# Substitutions in a nanobody against an Asp23/Gls24 family protein

The starting design was a nanobody (VHH) set against a largely helical surface of its target, an Asp23/Gls24 family envelope stress response protein from Pseudonocardiaceae. All structures and outcomes here were computed, and none was tested experimentally.

Target sequence: MEPAEHVEPAERVEAALLAHPSVARLHGGFASYLPGRRVDGVRLTDRTAVSVVLRAGRPIPEVVEELRAAVREVAGPAPVDITVADLEDL

Starting nanobody: QVQLVESGGGLVQAGGSLRLSCAASGFTFGDRGLAWFRRAPGKEREFVAAIVIEYGIAFYTDSVKGRFTISRDHAKNTVSLQMNSLRPEDTAVYYCATREGRRGPTYWGQGTRVTVSA

Backbone model:
Amino acid sequence: MEPAEHVEPAERVEAALLAHPSVARLHGGFASYLPGRRVDGVRLTDRTAVSVVLRAGRPIPEVVEELRAAVREVAGPAPVDITVADLEDL
Amino acid sequence: QVQLVESGGGLVQAGGSLRLSCAASGFTFGDRGLAWFRRAPGKEREFVAAIVIEYGIAFYTDSVKGRFTISRDHAKNTVSLQMNSLRPEDTAVYYCATREGRRGPTYWGQGTRVTVSA
């Protein structure tokens, strides 16, 4: 059995965002580049910047605060900037 | 048909424990995440916990951190929420939620009621 893979900080943020049922996908306006892969919509500097496409149906401010809490949990106390790039109707 | 069914709710005294389960019917939890939300009387639904099944990563809202544990039971195709050291403010209807594929709808369970008495 192979050992568990290391999970990079940007991958943790991606996973946290995608676990939220109101997130349709991450938006590719910017990205984090990792060995052999790319995480769209996440940039980790002295700030954590994320960009998401949300599913319609819930108040955006409520969803954004839920996402901020989730990102802070996996990325630590750095300021979190959340961009809602689009809404999907589905 | 895809269904999510929560179970395990009930009445418990403060300081007690409950274990909630979310069972999937019509699909198997794959590498996608599952989240628990709760709605207290007179309030909006709020995030409680989520697990990213692919990576085994769990995260929680601050008010439950250290008291609640989300986990997957591979054998039963379920995701559980172990709730310890319960407080009256944890009283709510608890819902599990997941989404069907990249563009599919979000599925919500019907909810299970948790009441924590002082």
């Amino acid at each position: 059995m192979e050992p568990a893979e290391h999970v990079e900080p940007a991958e943790r943020v991606e996973a946290a965002l995608l676990a939220h049922p109101s997130v349709a996908r991450l938006h590719g306006g910017f990205a984090s580049y990792l060995p052999g892969r790319r995480v769209d919509g996440v940039r980790l500097t002295d700030r954590t910047a994320v960009s998401v496409v949300l599913r319609a149906g819930r108040p955006i401010p409520e969803v954004v605060e839920e996402l901020r809490a989730a990102v802070r949990e996996v990325a630590g106390p750095a300021p979190v900037d959340i961009t809602v790039a689009d809404l999907e109707d589905l | 048909q895809v269904q999510l069914v929560e179970s395990g709710g009930g009445l418990v005294q403060a300081g007690g424990s409950l274990r909630l389960s979310c069972a999937a019917s019509g699909f198997t939890f794959g590498d996608r995440g599952l989240a628990w939300f709760r709605r207290a009387p007179g309030k909006e639904r709020e995030f409680v916990a989520a697990i990213v099944i692919e990576y085994g990563i769990a995260f929680y809202t601050d008010s439950v951190k250290g008291r609640f544990t989300i986990s997957r039971d591979h054998a039963k195709n379920t995701v559980s929420l172990q709730m310890n050291s319960l407080r009256p403010e944890d009283t709510a209807v608890y819902y599990c939620a997941t989404r069907e594929g990249r563009r599919g709808p979000t599925y919500w369970g019907q909810g299970t009621r948790v009441t924590v008495s002082a």

Numbering is sequential along each chain and follows no antibody scheme. In CDR2, V52, Y55 and F59 together covered target V7, A15, A19 and A70. Binder A35 and F37 rested on target P21, and binder F47 on target E66. CDR3 made hydrogen bonds to target V23, A24 and R55.

## G33V

Replacing G33 in CDR1 with valine gave a poorer predicted binder. The glycine had only grazed target A19, and the mutant could not be placed reliably on the target. Valine may have needed too much room or restricted the loop's backbone.

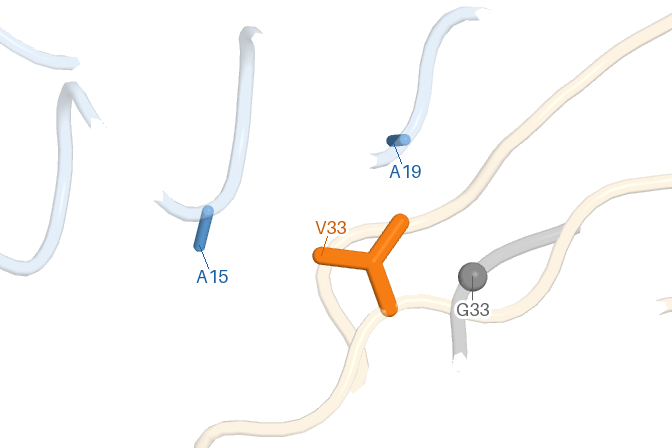
G33V near target A15 and A19, with the old side chain gray, the new one orange and target residues blue, as in all close-ups. Throughout, dashed lines are the polar contacts of just the one model drawn; the discussion ignores those that don't recur across predictions.

## R99W

R99W, in CDR3, weakened predicted binding. The arginine had hydrogen-bonded to the backbone of target V23 and A24, despite lying near the positive target R55. With tryptophan, no dependable pose emerged, perhaps because a rigid ring could not reproduce arginine's reach and multiple donors.

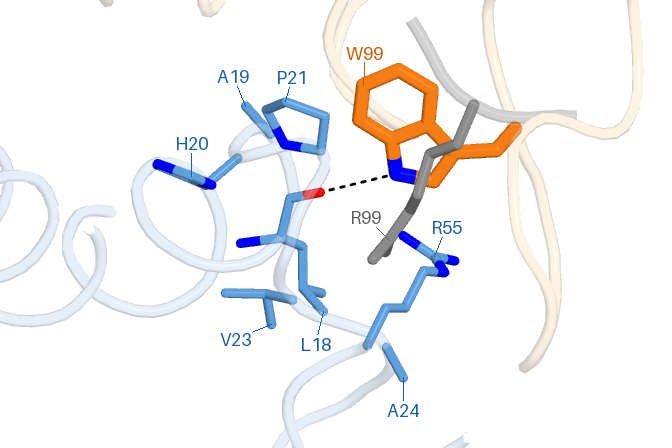
R99W among target L18, A19, H20, P21, V23, A24 and R55.

## P105W

The CDR3 mutant P105W was about as good a predicted binder as the start. Proline had brushed target R55, whereas tryptophan brushed target A19 in a shifted pose. Binder E54 and F59 gained packing on target P3 and P21, respectively, and binder K65 formed a salt bridge with target E66. Meanwhile, binder F37 left target P21, and binder R103 moved away from target R25. These changes may have offset one another, and proline was retained.

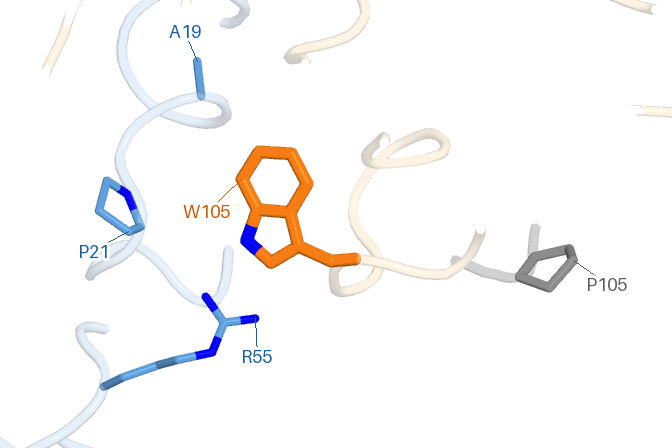
P105W near target A19, P21 and R55, with the old binder laid onto the new pose.

## R103W

Tryptophan in place of R103 in CDR3 made a poorer predicted binder. The arginine had sat close to target R25, so removing its charge could have eased repulsion, yet the mutant had no reliable placement. The contacts did not explain why.

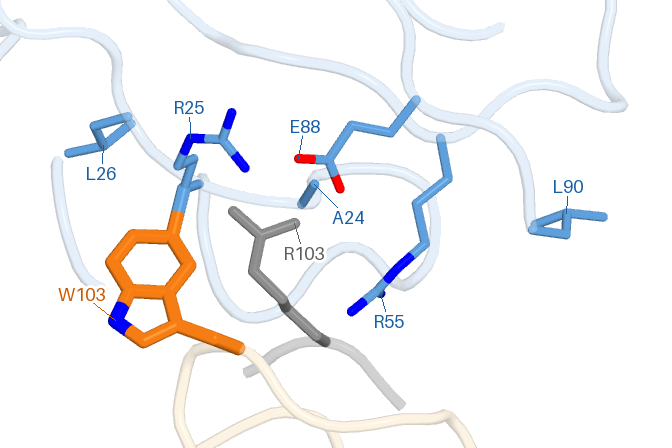
R103W beside target A24, R25, L26, R55, E88 and L90.

## R102K

R102K produced a better predicted binder and became the current lead. This CDR3 arginine had made only glancing contact with target A24. Lysine formed a salt bridge with target E14 and packed against target L18. The charge was unchanged, so the benefit probably came from fit, with a slimmer side chain laying its carbons along the leucine and bringing its amine to the glutamate.

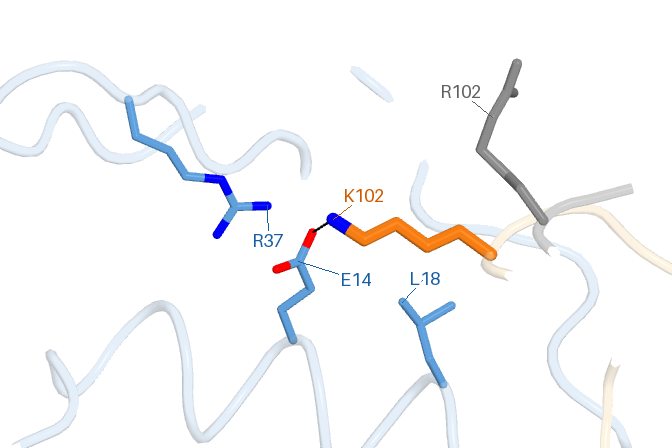
R102K near target E14, L18 and R37, with the old binder laid onto the new pose.

## G104K

With lysine replacing G104 in CDR3, the nanobody was a poorer predicted binder than the current lead. The glycine backbone had hydrogen-bonded to target R55, while the mutant's position was uncertain. Bulk and positive charge beside that arginine may both have been unwelcome.

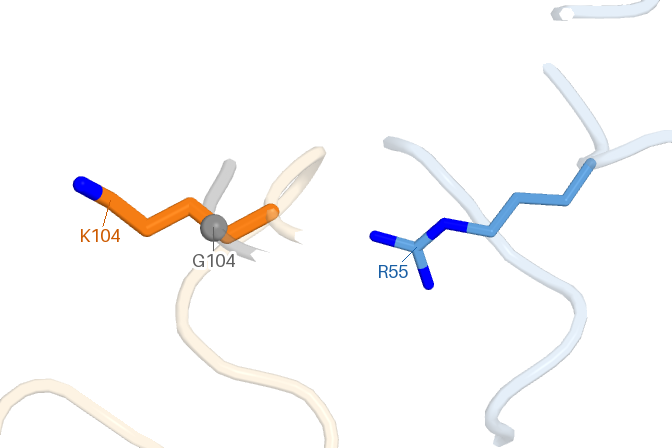
G104K near target R55, with the mutant laid onto the earlier design's pose.

## T106R

Predicted binding fell with T106R in CDR3. Threonine had made a hydrogen bond to target R55, and no convincing complex was obtained with arginine. A small hydroxyl can accept a bond from arginine, whereas a second arginine would tend to repel it.

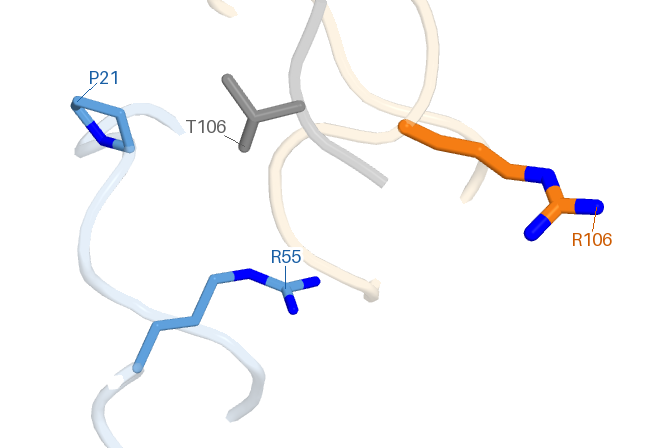
T106R beside target P21 and R55.

## F59Y

F59Y, in CDR2, gave a far better predicted binder and joined R102K in the current lead. Just before this substitution, phenylalanine lay against target A16, A70 and E73. Tyrosine packed against target A16, A69 and A70 and hydrogen-bonded to the backbone of A16. Small alanines leave room for a ring to approach a helix, and the hydroxyl probably anchored it there.

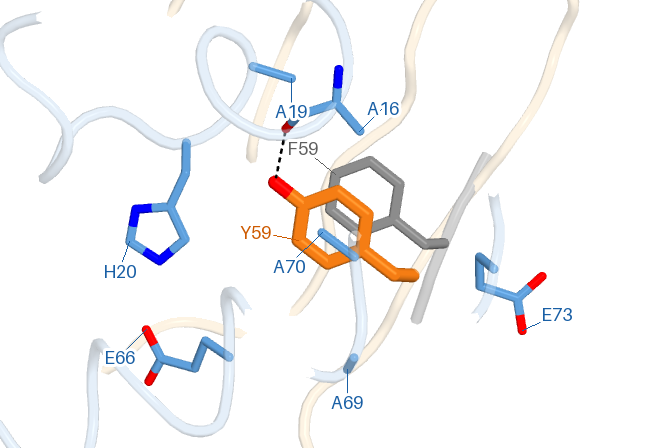
F59Y among target A16, A19, H20, E66, A69, A70 and E73.

## Y55F

Removing a CDR2 hydroxyl through Y55F made a poorer predicted binder. The ring stayed on target V7 but traded target R12 for A15, and binder Y59 lost contact with target A69. The hydroxyl may have helped seat the loop, although no hydrogen bond to the target accounted for this.

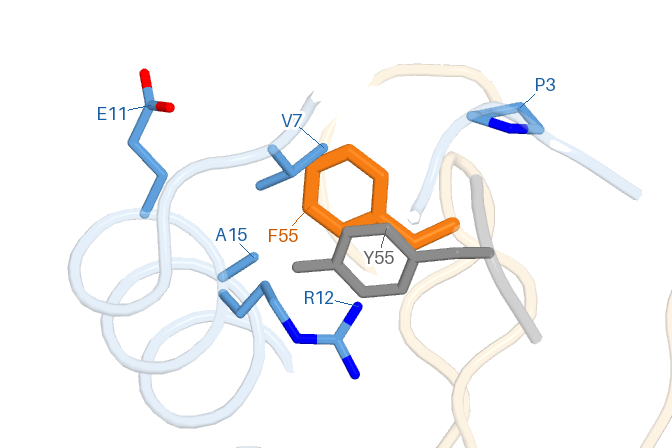
Y55F near target P3, V7, E11, R12 and A15.

## Y59I

The Y59I mutant was a poorer predicted binder than the current lead. Isoleucine still met target A16 and A70 but lacked the backbone hydrogen bond and the A69 contact. Binder V52 also came away from target A16. Hydrophobic packing alone apparently could not replace tyrosine.

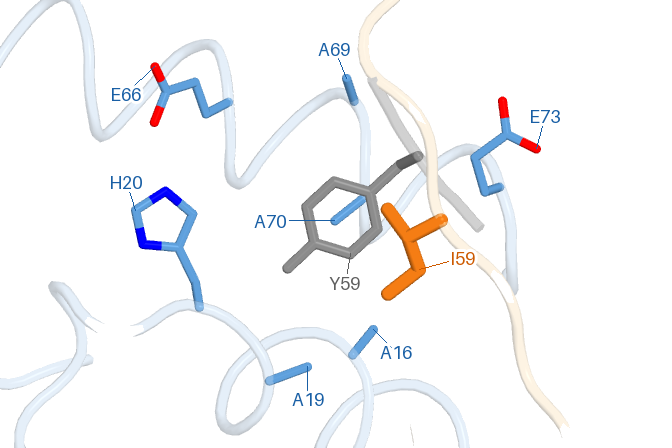
Y59I among target A16, A19, H20, E66, A69, A70 and E73.

## I57F

Exchanging I57 in CDR2 for phenylalanine yielded a better predicted binder, and I57F was carried forward with R102K and F59Y. Isoleucine had touched target E73 and V74. Phenylalanine kept V74 and reached target R12 instead of E73. Its broad ring plausibly bridged the two helices, offering a flat face suited to packing against arginine.

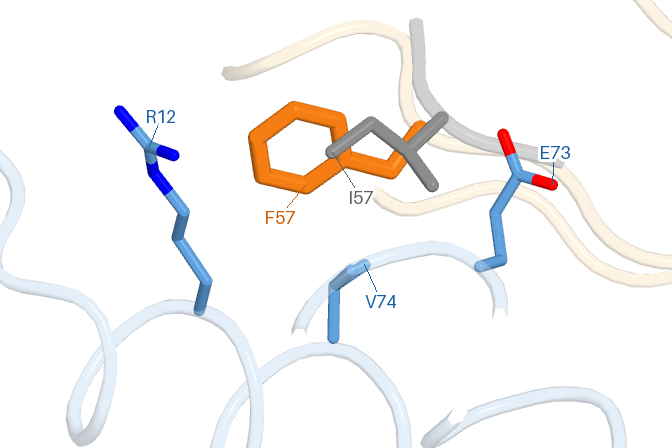
I57F beside target R12, E73 and V74.

## A50T

A50T, in CDR2, resulted in a far poorer predicted binder. Alanine had scarcely reached target A19, whereas threonine packed against it, and binder F57 gained target A16. However, binder Y59 lost target A69, and framework W108 lost target P21. The larger side chain may have acted as a wedge, making a local contact at the expense of the wider fit.

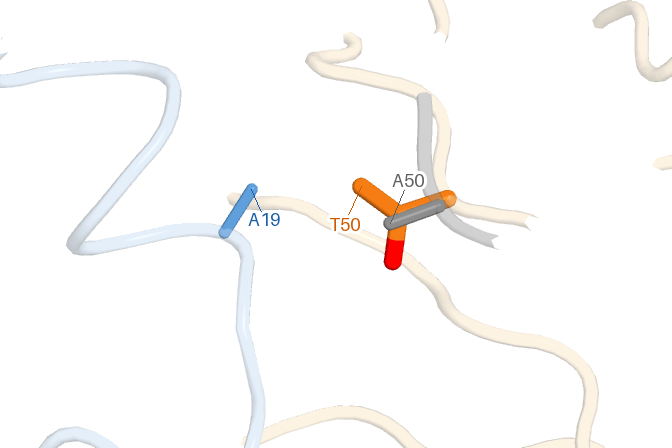
A50T next to target A19.

## Y59F

Restoring phenylalanine through Y59F made a far poorer predicted binder. The hydrogen bond to the target A16 backbone disappeared, and the ring returned to target A16, A70 and E73, giving up A69. Since the residues differ only by a hydroxyl, that group evidently still mattered with binder F57 present.

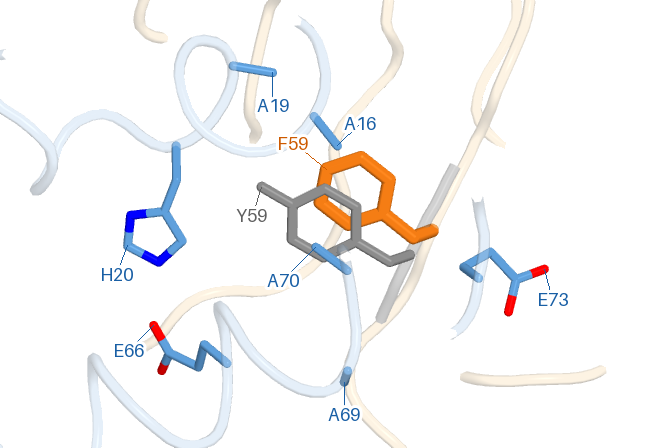
Y59F among target A16, A19, H20, E66, A69, A70 and E73.

## A35V

Enlarging A35 in CDR1 to valine gave a poorer predicted binder. Both residues rested on target P21, but binder Y59 lost target A69 in the mutant. The extra bulk may have nudged the nanobody enough to disturb CDR2.

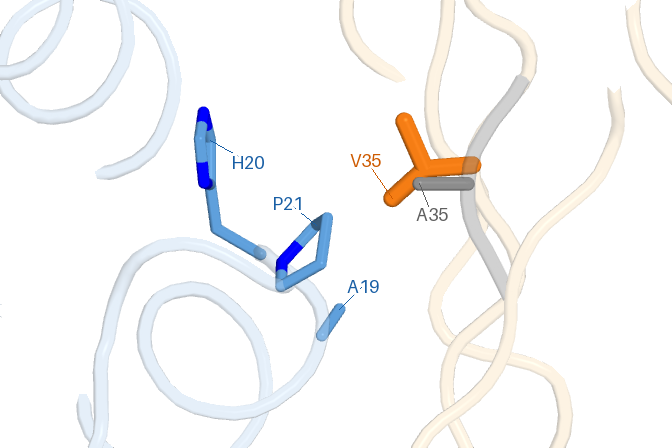
A35V beside target A19, H20 and P21.

## F57L

F57L was a far poorer predicted binder than the current lead. Leucine kept target R12 but lost V74. Binder Y59 slid from target A69 to E73, and a new salt bridge between binder K65 and target E73 did not compensate. Of the three residues tried at position 57, only phenylalanine touched both target R12 and V74, which suggested that its span mattered.

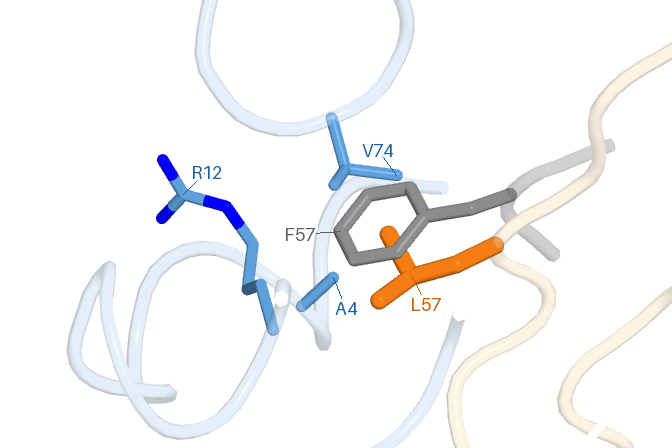
F57L near target A4, R12 and V74.

## Y59P

Proline in place of binder Y59 produced a far poorer predicted binder. Tyrosine had bonded to target A16 and covered the alanine patch, while the mutant had no trustworthy pose. Proline lacks both the aromatic ring and the hydroxyl, and may also have distorted the CDR2 backbone.

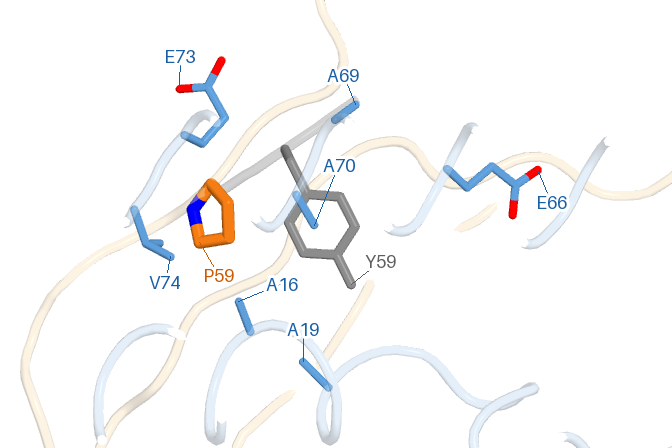
Y59P among target A16, A19, E66, A69, A70, E73 and V74.

## R103Y

R103Y left predicted binding essentially unchanged and was not adopted. Tyrosine packed against target R25, removing a pairing of like charges, but binder R99 lost its hydrogen bond to target A24. The effects may have cancelled. Positive charge thus seemed dispensable here, and tryptophan's poorer showing, on an earlier lead, may have reflected its size or shape.

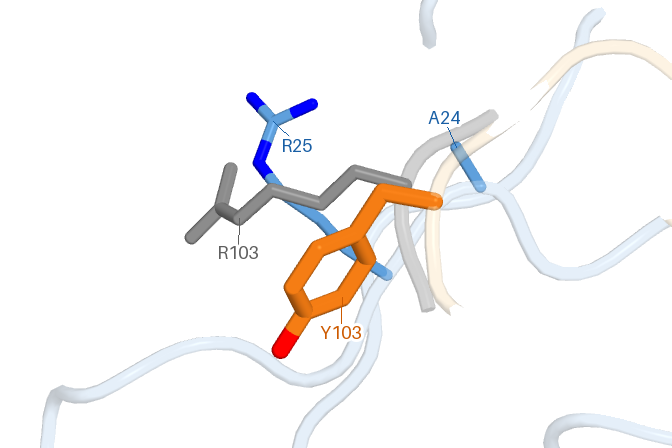
R103Y beside target A24 and R25.

## The resulting design

The best design combined R102K, F59Y and I57F. It was a far better predicted binder than the start, although confidence in its modelled interface was moderate.

Final nanobody: QVQLVESGGGLVQAGGSLRLSCAASGFTFGDRGLAWFRRAPGKEREFVAAIVIEYGFAYYTDSVKGRFTISRDHAKNTVSLQMNSLRPEDTAVYYCATREGKRGPTYWGQGTRVTVSA

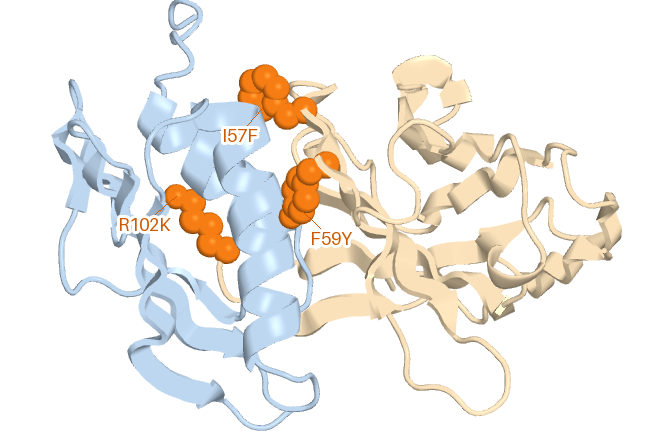
The final complex, with the target pale blue, the binder pale orange and the side chains from I57F, F59Y and R102K as orange spheres.

## What this target wants from a binder

The predictions favored aromatic CDR2 residues against the target's helices: tyrosine at 59 to bond to the target A16 backbone, phenylalanine at 57 to span target R12 and V74, and tyrosine at 55. In CDR3, they favored lysine at 102 beside target E14 and L18, arginine at 99 to bond to the target backbone, and G104 and T106 facing target R55. Framework F37, F47 and W108 supplied packing around target H20 and P21, but were never varied.

The predictions disfavored larger, branched residues at binder positions 33, 35 and 50, added positive side chains near target R55, tryptophan at binder 99 or 103, and loss of the hydroxyl from binder Y55 or Y59.